The target was a cyclophilin-like domain-containing protein.

Target sequence: MRIRLTIDGHKADGTLNDSPAGRDLAGLLPLTLALEDFHGTERIGYPPRKLTTDGAPQPSAAKARDLAYYAPWGNLAVFYQDGPAPSADLLILGHLDAPVEQLARAERITVEPAS

Starting minibinder sequence: SIKAKKVLKKLEEIESLLPYDPGNTARILEAIEIIAELVRKGKKGRKKALKYAKMMKPAVKALDEYNEEIDELVSEIIEILEQ

Folding the sequences together gives this model.
């Protein structure tokens, strides 16, 4: 599923994958989140509810420009550097077509369907 | 301060007990680093340190190998920071 982002007023494109959690997030769009830095690798924000963890695909390592969800804390994560090793509790939801420098300083994003 | 030293020692104990769990252990270690930095700032770092200590709880429960001793140490840190 293609998505449109507004990152601190600047537009960018992205995709949500076909995972159950990715489709669950799609059902919440349009979504605006305040972001804060976590550990110098990701910006995190909290959706209005937790996403499903049912039927999650095999875990994969988080990479720069990945959109992910850490289930125990219930946060979305925008990675601007490569993240931790694969975990069943860190769900990759999609990919953001924005420069990592823009993502690293992002204070607010709006995510919406591309059409 | 005495509170900061108590918290730092308990954080070290948690580190020594953490199992191999590549995702959840990494999150706990990252939170430990943040809390340690914040408590060294004294009272002005305490509120945010408490936030991260409370966030450690669900990450500890998500470990493939739940460890009651780690869980108790996190609870003790929360209690110290709430005083």
């Amino acid at each position: 599923m293609r998505i449109r982002l507004t990152i601190d007023g600047h537009k960018a494109d992205g995709t949500l994958n076909d995972s159950p959690a990715g489709r669950d997030l799609a059902g919440l769009l349009p979504l605006t989140l305040a972001l804060e830095d976590f550990h110098g690798t990701e910006r995190i924000g909290y959706p209005p509810r937790k996403l499903t963890t049912d039927g999650a695909p095999q875990p994969s390592a988080a990479k720069a420009r990945d959109l992910a969800y850490y289930a125990p804390w219930g946060n979305l994560a925008v990675f601007y550097q490569d993240g931790p090793a694969p975990s069943a509790d860190l769900l990759i939801l999609g990919h953001l077509d924005a420069p990592v420098e823009q993502l690293a300083r992002a204070e607010r994003i709006t995510v919406e369907p591309a059409s | 301060s005495i509170k900061a030293k108590k918290v730092l020692k308990k954080l070290e104990e948690i580190e020594s007990l953490l199992p191999y769990d590549p995702g959840n252990t990494a999150r706990i270690l990252e939170a430990i680093e943040i809390i340690a930095e914040l408590v060294r700032k004294g009272k002005k770092g305490r509120k945010k340190a408490l936030k991260y200590a409370k966030m450690m709880k669900p990450a500890v429960k998500a470990l493939d190998e739940y460890n009651e001793e780690i869980d108790e140490l996190v609870s003790e840190i929360i209690e110290i920071l709430e005083q």

All structures and all shifts in binding described here were computed predictions, and none was checked by experiment.

The first step changed the binder's asparagine 24 to isoleucine. Asn24, in helix 2, had hydrogen-bonded to the target's Tyr70 and Asp89. Predicted affinity fell, and the starting design remained the running best. The variant could not be placed reliably on the target, but isoleucine's side chain cannot form hydrogen bonds, which probably mattered beside these polar partners.

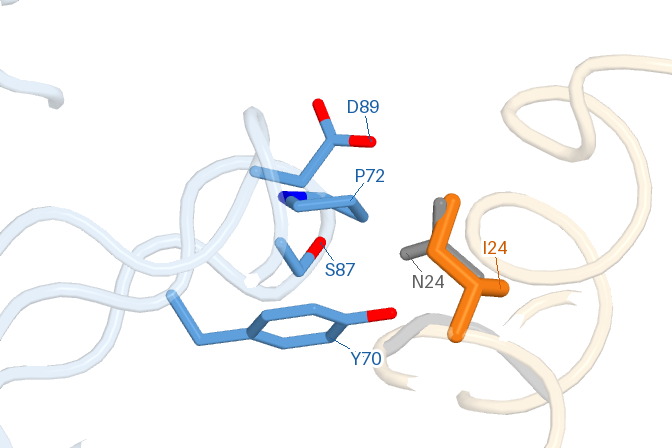
Asparagine 24 to isoleucine, overlaid on the earlier pose, with the old side chain gray, the new one orange and the target's Tyr70, Pro72, Ser87 and Asp89 blue. Dashes in these pictures mark polar contacts in a single prediction; some don't hold up in repeat predictions, and the text doesn't count them.

Next, glutamate 30, a helix 2 residue resting against the target's Phe38 and His39, was changed to isoleucine. Predicted affinity held about level, and the change was not kept. Ile30 touched the same rings, suggesting that this contact did not require a negative charge.

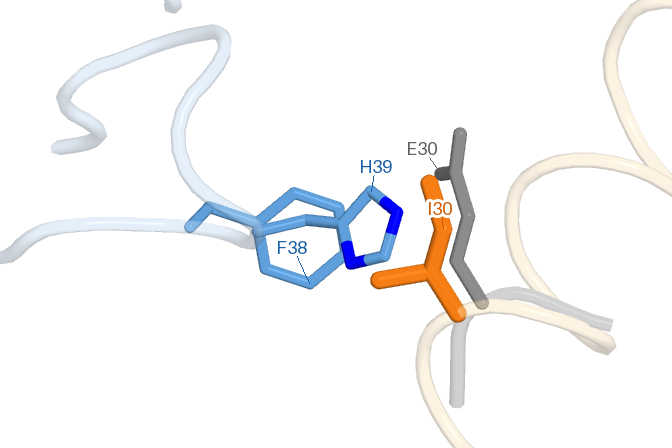
Glutamate 30 to isoleucine, beside the target's Phe38 and His39.

The third step combined asparagine 24 to arginine with glutamate 30 to threonine, replacing the binder's partner for Tyr70 and Asp89 and its partner for Phe38 and His39. The pair was predicted to bind about as tightly as the running best and was set aside. Arg24 formed a salt bridge with the target's Asp89 and Thr30 preserved the ring contacts, but the binder's Glu33 lost its hydrogen bond to His39. Gains and losses may have cancelled.

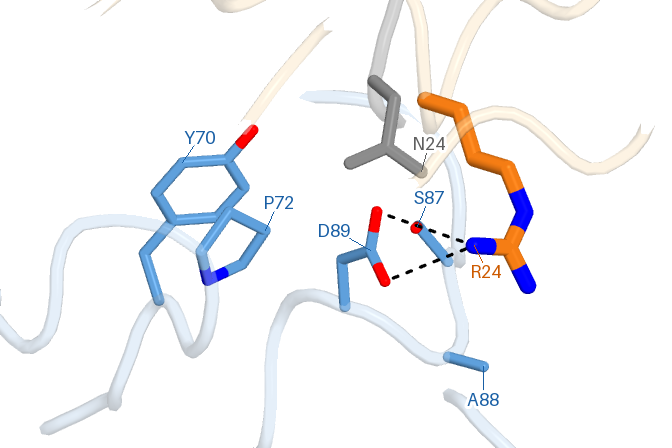
Asparagine 24 to arginine, near the target's Tyr70, Ser87 and Asp89.

Arginine 27 was then changed to aspartate. From helix 2, Arg27 had lain against the target's Phe38, Tyr70 and Trp73 and made a salt bridge with Glu42. The variant was predicted to bind more weakly, so arginine stayed. No dependable model of the complex emerged. Aspartate was probably too short to cover the aromatic rings, and its charge would tend to repel Glu42.

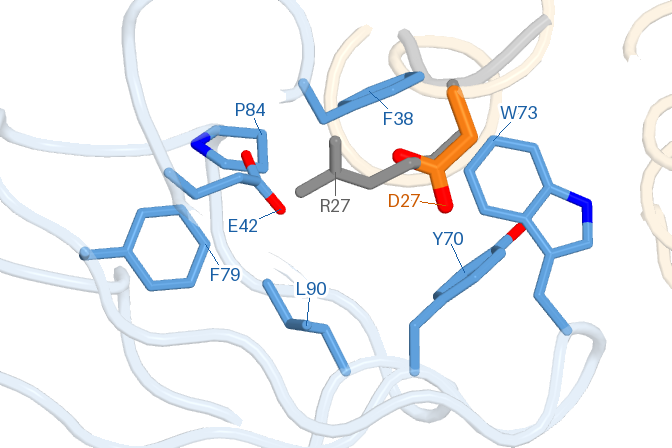
Arginine 27 to aspartate, overlaid on the earlier pose, among the target's Phe38, Glu42, Tyr70 and Trp73.

In helix 3, the fifth step changed alanine 59, which touched the target's Trp73, to isoleucine. There was little difference in predicted affinity, and alanine was retained. The variant's position on the target was uncertain, leaving it unclear how the larger side chain was accommodated.

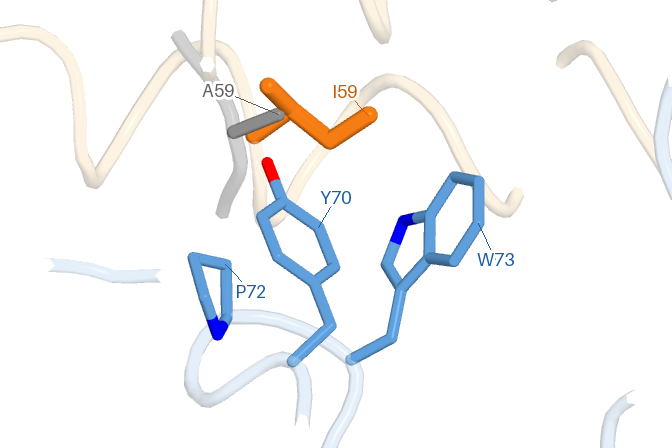
Alanine 59 to isoleucine, with the target's Tyr70, Pro72 and Trp73.

The sixth step changed glutamate 30 to serine, again at the contact with the target's Phe38 and His39. Predicted affinity was essentially unchanged, and the running best stood. Serine's contacts could not be assigned with confidence, though the outcome again suggested that glutamate's charge was dispensable in this design.

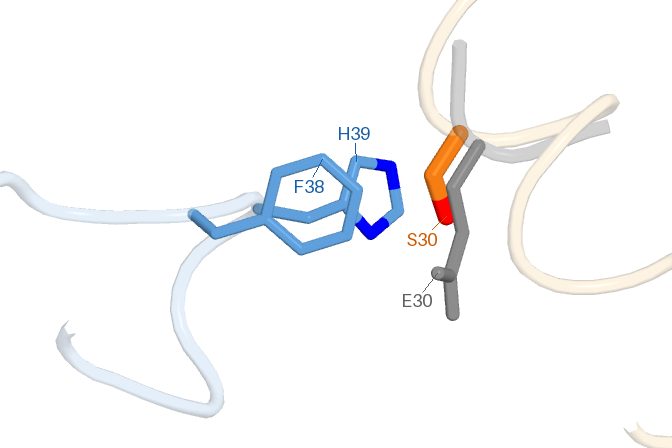
Glutamate 30 to serine, next to the target's Phe38 and His39.

Asparagine 24 to tryptophan followed, at the position that hydrogen-bonded to the target's Tyr70 and Asp89. Predicted affinity fell and the change was dropped. The modelled arrangement was unreliable, but together with the isoleucine result, the fall suggested that largely nonpolar side chains suited this polar patch poorly.

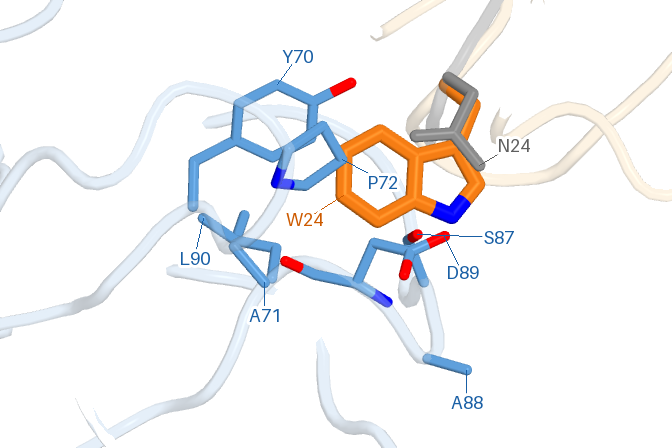
Asparagine 24 to tryptophan, overlaid on the earlier pose, near the target's Tyr70, Pro72, Ser87 and Asp89.

The eighth step paired alanine 26 to isoleucine with tyrosine 52 to aspartate. Ala26, in helix 2, had only grazed the target's Pro84, while Tyr52, in helix 3, had leaned on its Phe38. This variant was predicted to bind more weakly and was discarded. It yielded no trustworthy complex. Trading an aromatic ring for a charge beside Phe38 was a plausible cost, although the two changes were not tested separately.

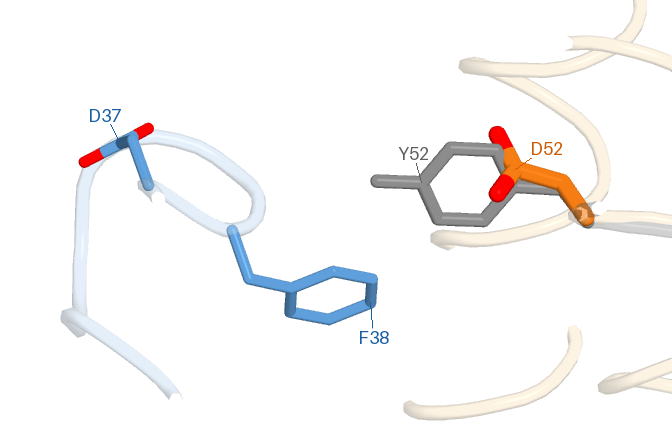
Tyrosine 52 to aspartate, overlaid on the earlier pose, by the target's Asp37 and Phe38.

Alanine 62, in helix 3 against the target's Pro72, was next changed to leucine. Predicted affinity fell, leaving the starting design as the running best. Leucine may have been too bulky for a spot that a methyl group fitted, but the structure was too uncertain to show this.

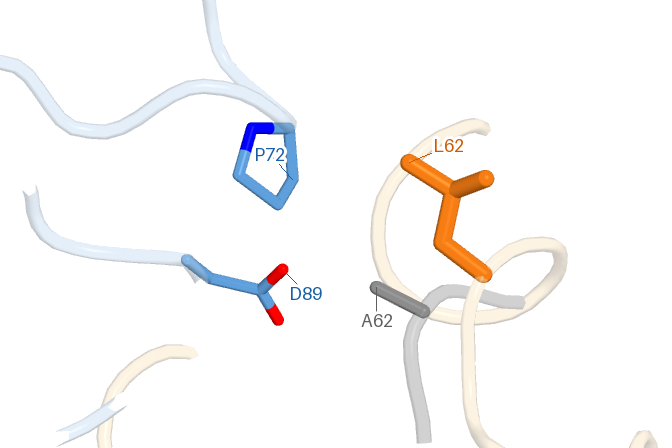
Alanine 62 to leucine, with the target's Pro72 and Asp89.

The tenth step changed lysine 6 to glutamate in helix 1, where the lysine had made no consistent contact with the target. Predicted affinity rose sharply, and the variant became the running best. Glu6 had no lasting contact either. Elsewhere, the binder's Asn24 exchanged its hydrogen bonds to Tyr70 and Asp89 for one to the target's Ser87, and Ala26 settled against the target's Pro84. The charge reversal may have acted through the binder's own fold or overall charge, but the contacts did not explain so large a gain.

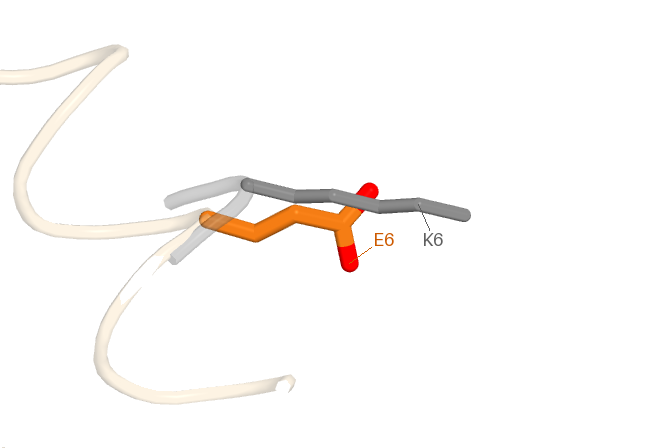
Lysine 6 to glutamate, with no target residue near enough to be drawn.

With Glu6 carried forward, glutamate 33 in helix 2 was changed to aspartate. Glu33 had hydrogen-bonded to the target's His39. Predicted affinity hardly moved, and glutamate was kept. The shorter Asp33 only brushed His39, so that hydrogen bond seemed to contribute little.

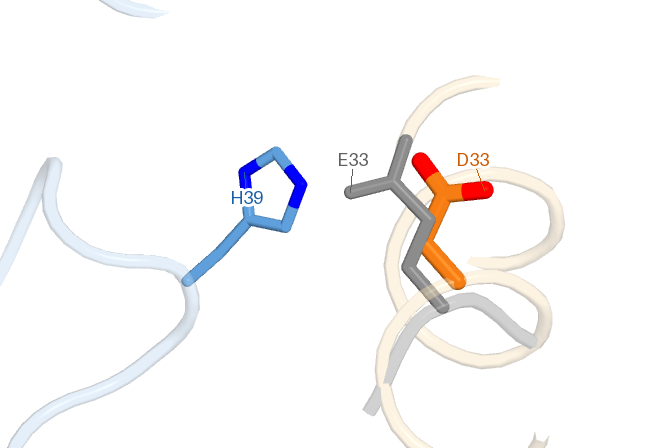
Glutamate 33 to aspartate, beside the target's His39.

The twelfth step changed serine 75 to aspartate, at a helix 4 position with no regular partner on the target. The variant was predicted to bind about as well as the running best and was not adopted. Asp75 likewise found no partner, and the result hinted that extra negative charge was not helpful everywhere on the binder.

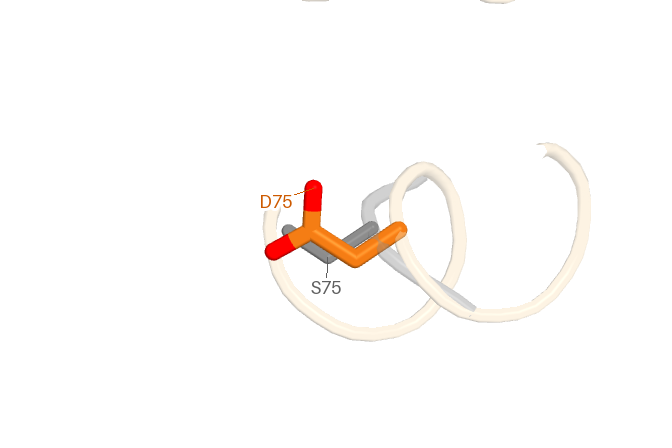
Serine 75 to aspartate, too far from the target for any of its residues to appear.

Proline 58, which sat in helix 3 against the target's Pro72, was then changed to methionine. Predicted affinity fell steeply, and proline stayed. No convincing placement of the variant was found. Proline's compact, rigid ring may have provided both a close fit to Pro72 and a local backbone shape that flexible methionine could not maintain.

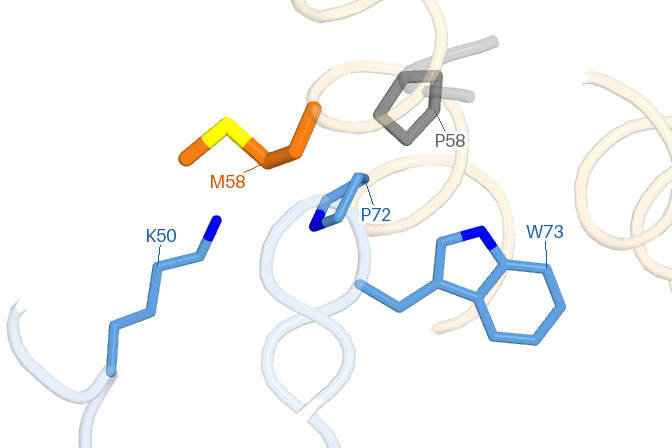
Proline 58 to methionine, with the target's Lys50, Pro72 and Trp73.

The fourteenth step changed methionine 55 to valine. Met55, also in helix 3, had nestled against the target's Trp73 and shared a backbone hydrogen bond with it. The variant was predicted to bind much more weakly and was rejected. Its contacts remained unresolved. Valine probably lacked the reach to cover the tryptophan, and its branching close to the backbone is less favorable in a helix.

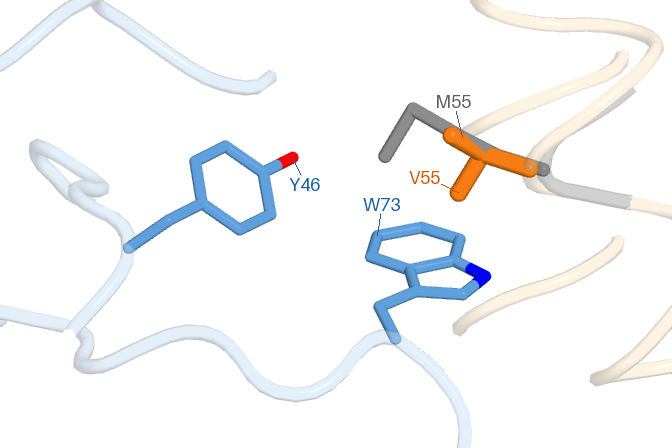
Methionine 55 to valine, overlaid on the earlier pose, near the target's Tyr46 and Trp73.

Glutamate 30, still against the target's Phe38 and His39, was next changed to alanine. Predicted affinity fell, so Glu30 remained. Ala30 touched both rings, but other contacts shifted. The binder's Asn24 returned from Ser87 to Tyr70 and Asp89, its Pro22 met the target's Ala85, and its Ala26 and Arg27 left the target's Pro84. Alanine may thus have undone the arrangement that accompanied Glu6. The earlier, neutral replacements at position 30 had all been made without Glu6.

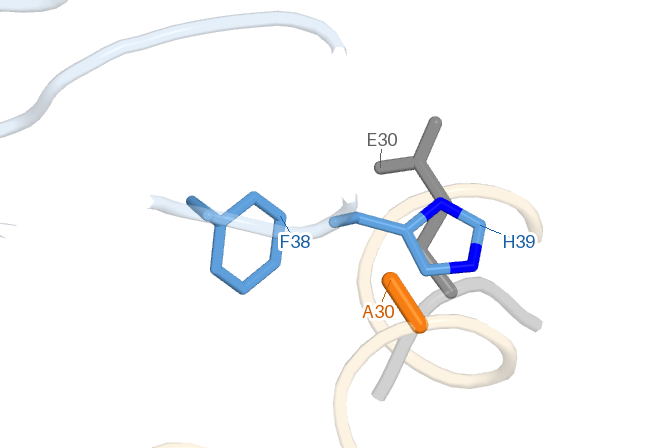
Glutamate 30 to alanine, facing the target's Phe38 and His39.

The sixteenth step made two changes in helix 2, asparagine 24 to lysine and isoleucine 34 to valine. In the running best, Asn24 hydrogen-bonded to the target's Ser87, and Ile34 contacted its Phe38 and His39. The variant was predicted to bind more tightly, and both changes were carried forward. Lys24 lay along the target's Asp89 and formed a salt bridge with it, while Val34 kept the ring contacts. The binder's Tyr52 gained a hydrogen bond to Glu36 and contact with Trp73, and its Met55 reached Tyr46, although its Arg27 parted from Pro84. Charge pairing and a closer approach around the smaller valine could each have helped, but neither change was tested alone.

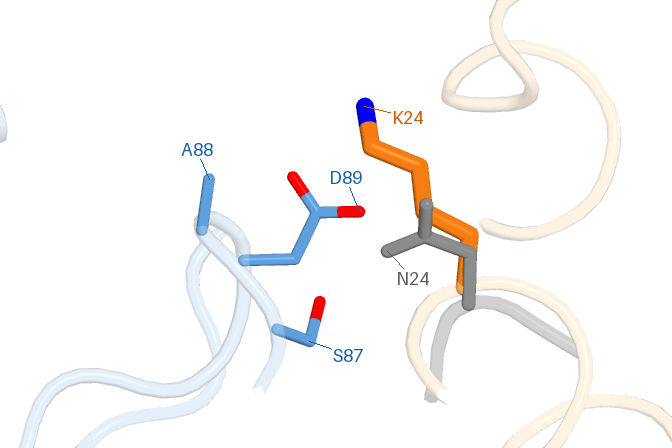
Asparagine 24 to lysine, beside the target's Ser87, Ala88 and Asp89.

Valine 34 to leucine was then combined with lysine 48 to alanine. Val34 had touched the target's Phe38 and His39, and Lys48, in helix 3, had formed a salt bridge with its Glu36. Predicted affinity fell by a wide margin, and neither change was kept. Leu34 touched only Phe38, Ala48 had no stable contact, and the contacts just gained by the binder's Tyr52 and Met55 disappeared. Crowding by leucine, the missing salt bridge or both could have been responsible.

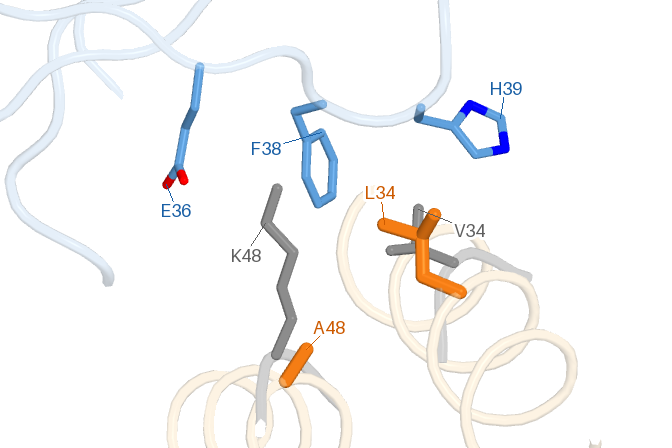
Valine 34 to leucine and lysine 48 to alanine, with the target's Glu36, Phe38 and His39.

The eighteenth step changed alanine 59 to serine. In the running best, this helix 3 alanine made only glancing contact with the target's Tyr70, Pro72 and Trp73. Predicted affinity rose, and the change was kept. Ser59 hydrogen-bonded to Tyr70 and Trp73. Its hydroxyl probably satisfied nearby polar groups while adding little bulk, which the isoleucine tried earlier could not have done.

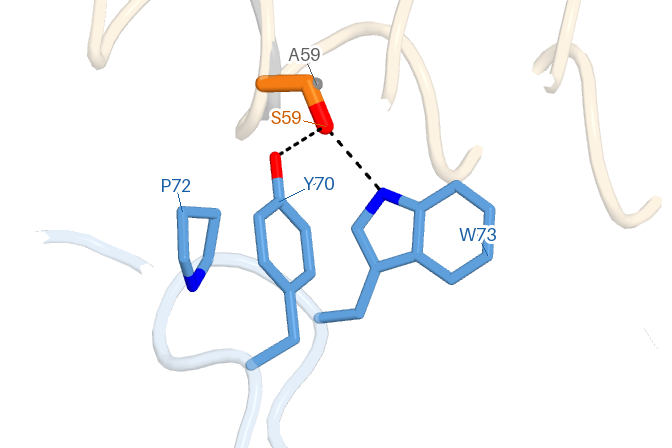
Alanine 59 to serine, among the target's Tyr70, Pro72 and Trp73.

This variant was the best design overall. It carried lysine 6 to glutamate, asparagine 24 to lysine, isoleucine 34 to valine and alanine 59 to serine. It was predicted to bind far more tightly than the starting design, and its interface was modelled with confidence.

Final minibinder sequence: SIKAKEVLKKLEEIESLLPYDPGKTARILEAIEVIAELVRKGKKGRKKALKYAKMMKPSVKALDEYNEEIDELVSEIIEILEQ

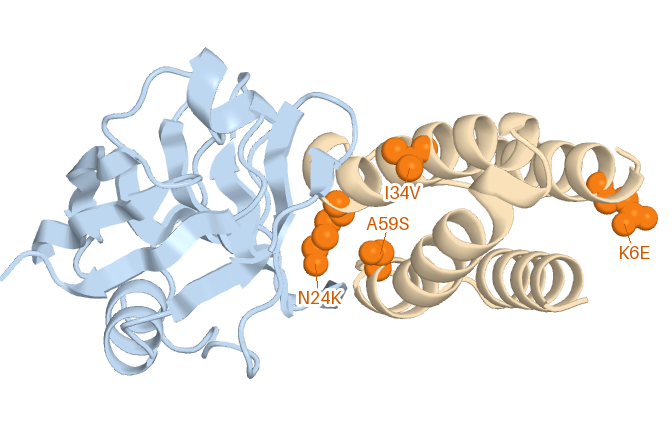
The whole final complex, with the target pale blue, the binder pale orange and the side chains that differ from the start as orange spheres.

Taken together, the predictions favored a binder whose helices 2 and 3 covered the target's Phe38, Tyr70 and Trp73 and met the surrounding acidic residues with positive charges. The binder's Arg27 did both, lying against the rings while pairing with Glu42. Its Lys24 paired with Asp89, and its Lys48 and Lys51 with Glu36. For close fit, the predictions favored a long methionine at binder position 55, proline at 58, a small hydrogen-bonding serine at 59 and alanine over leucine at 62. Lysine at 24 and 48, valine at 34 and tyrosine at 52 were supported only by paired changes. Positions 30 and 33 tolerated some variation, and glutamate at 6 was strongly favored despite lying outside the interface.

The predictions argued against nonpolar side chains at binder position 24, aspartate at 27, alanine at 30 alongside Glu6, a short branched residue at 55 and added bulk at 58 or 62. They also disfavored isoleucine at 26 together with aspartate at 52, and leucine at 34 together with alanine at 48.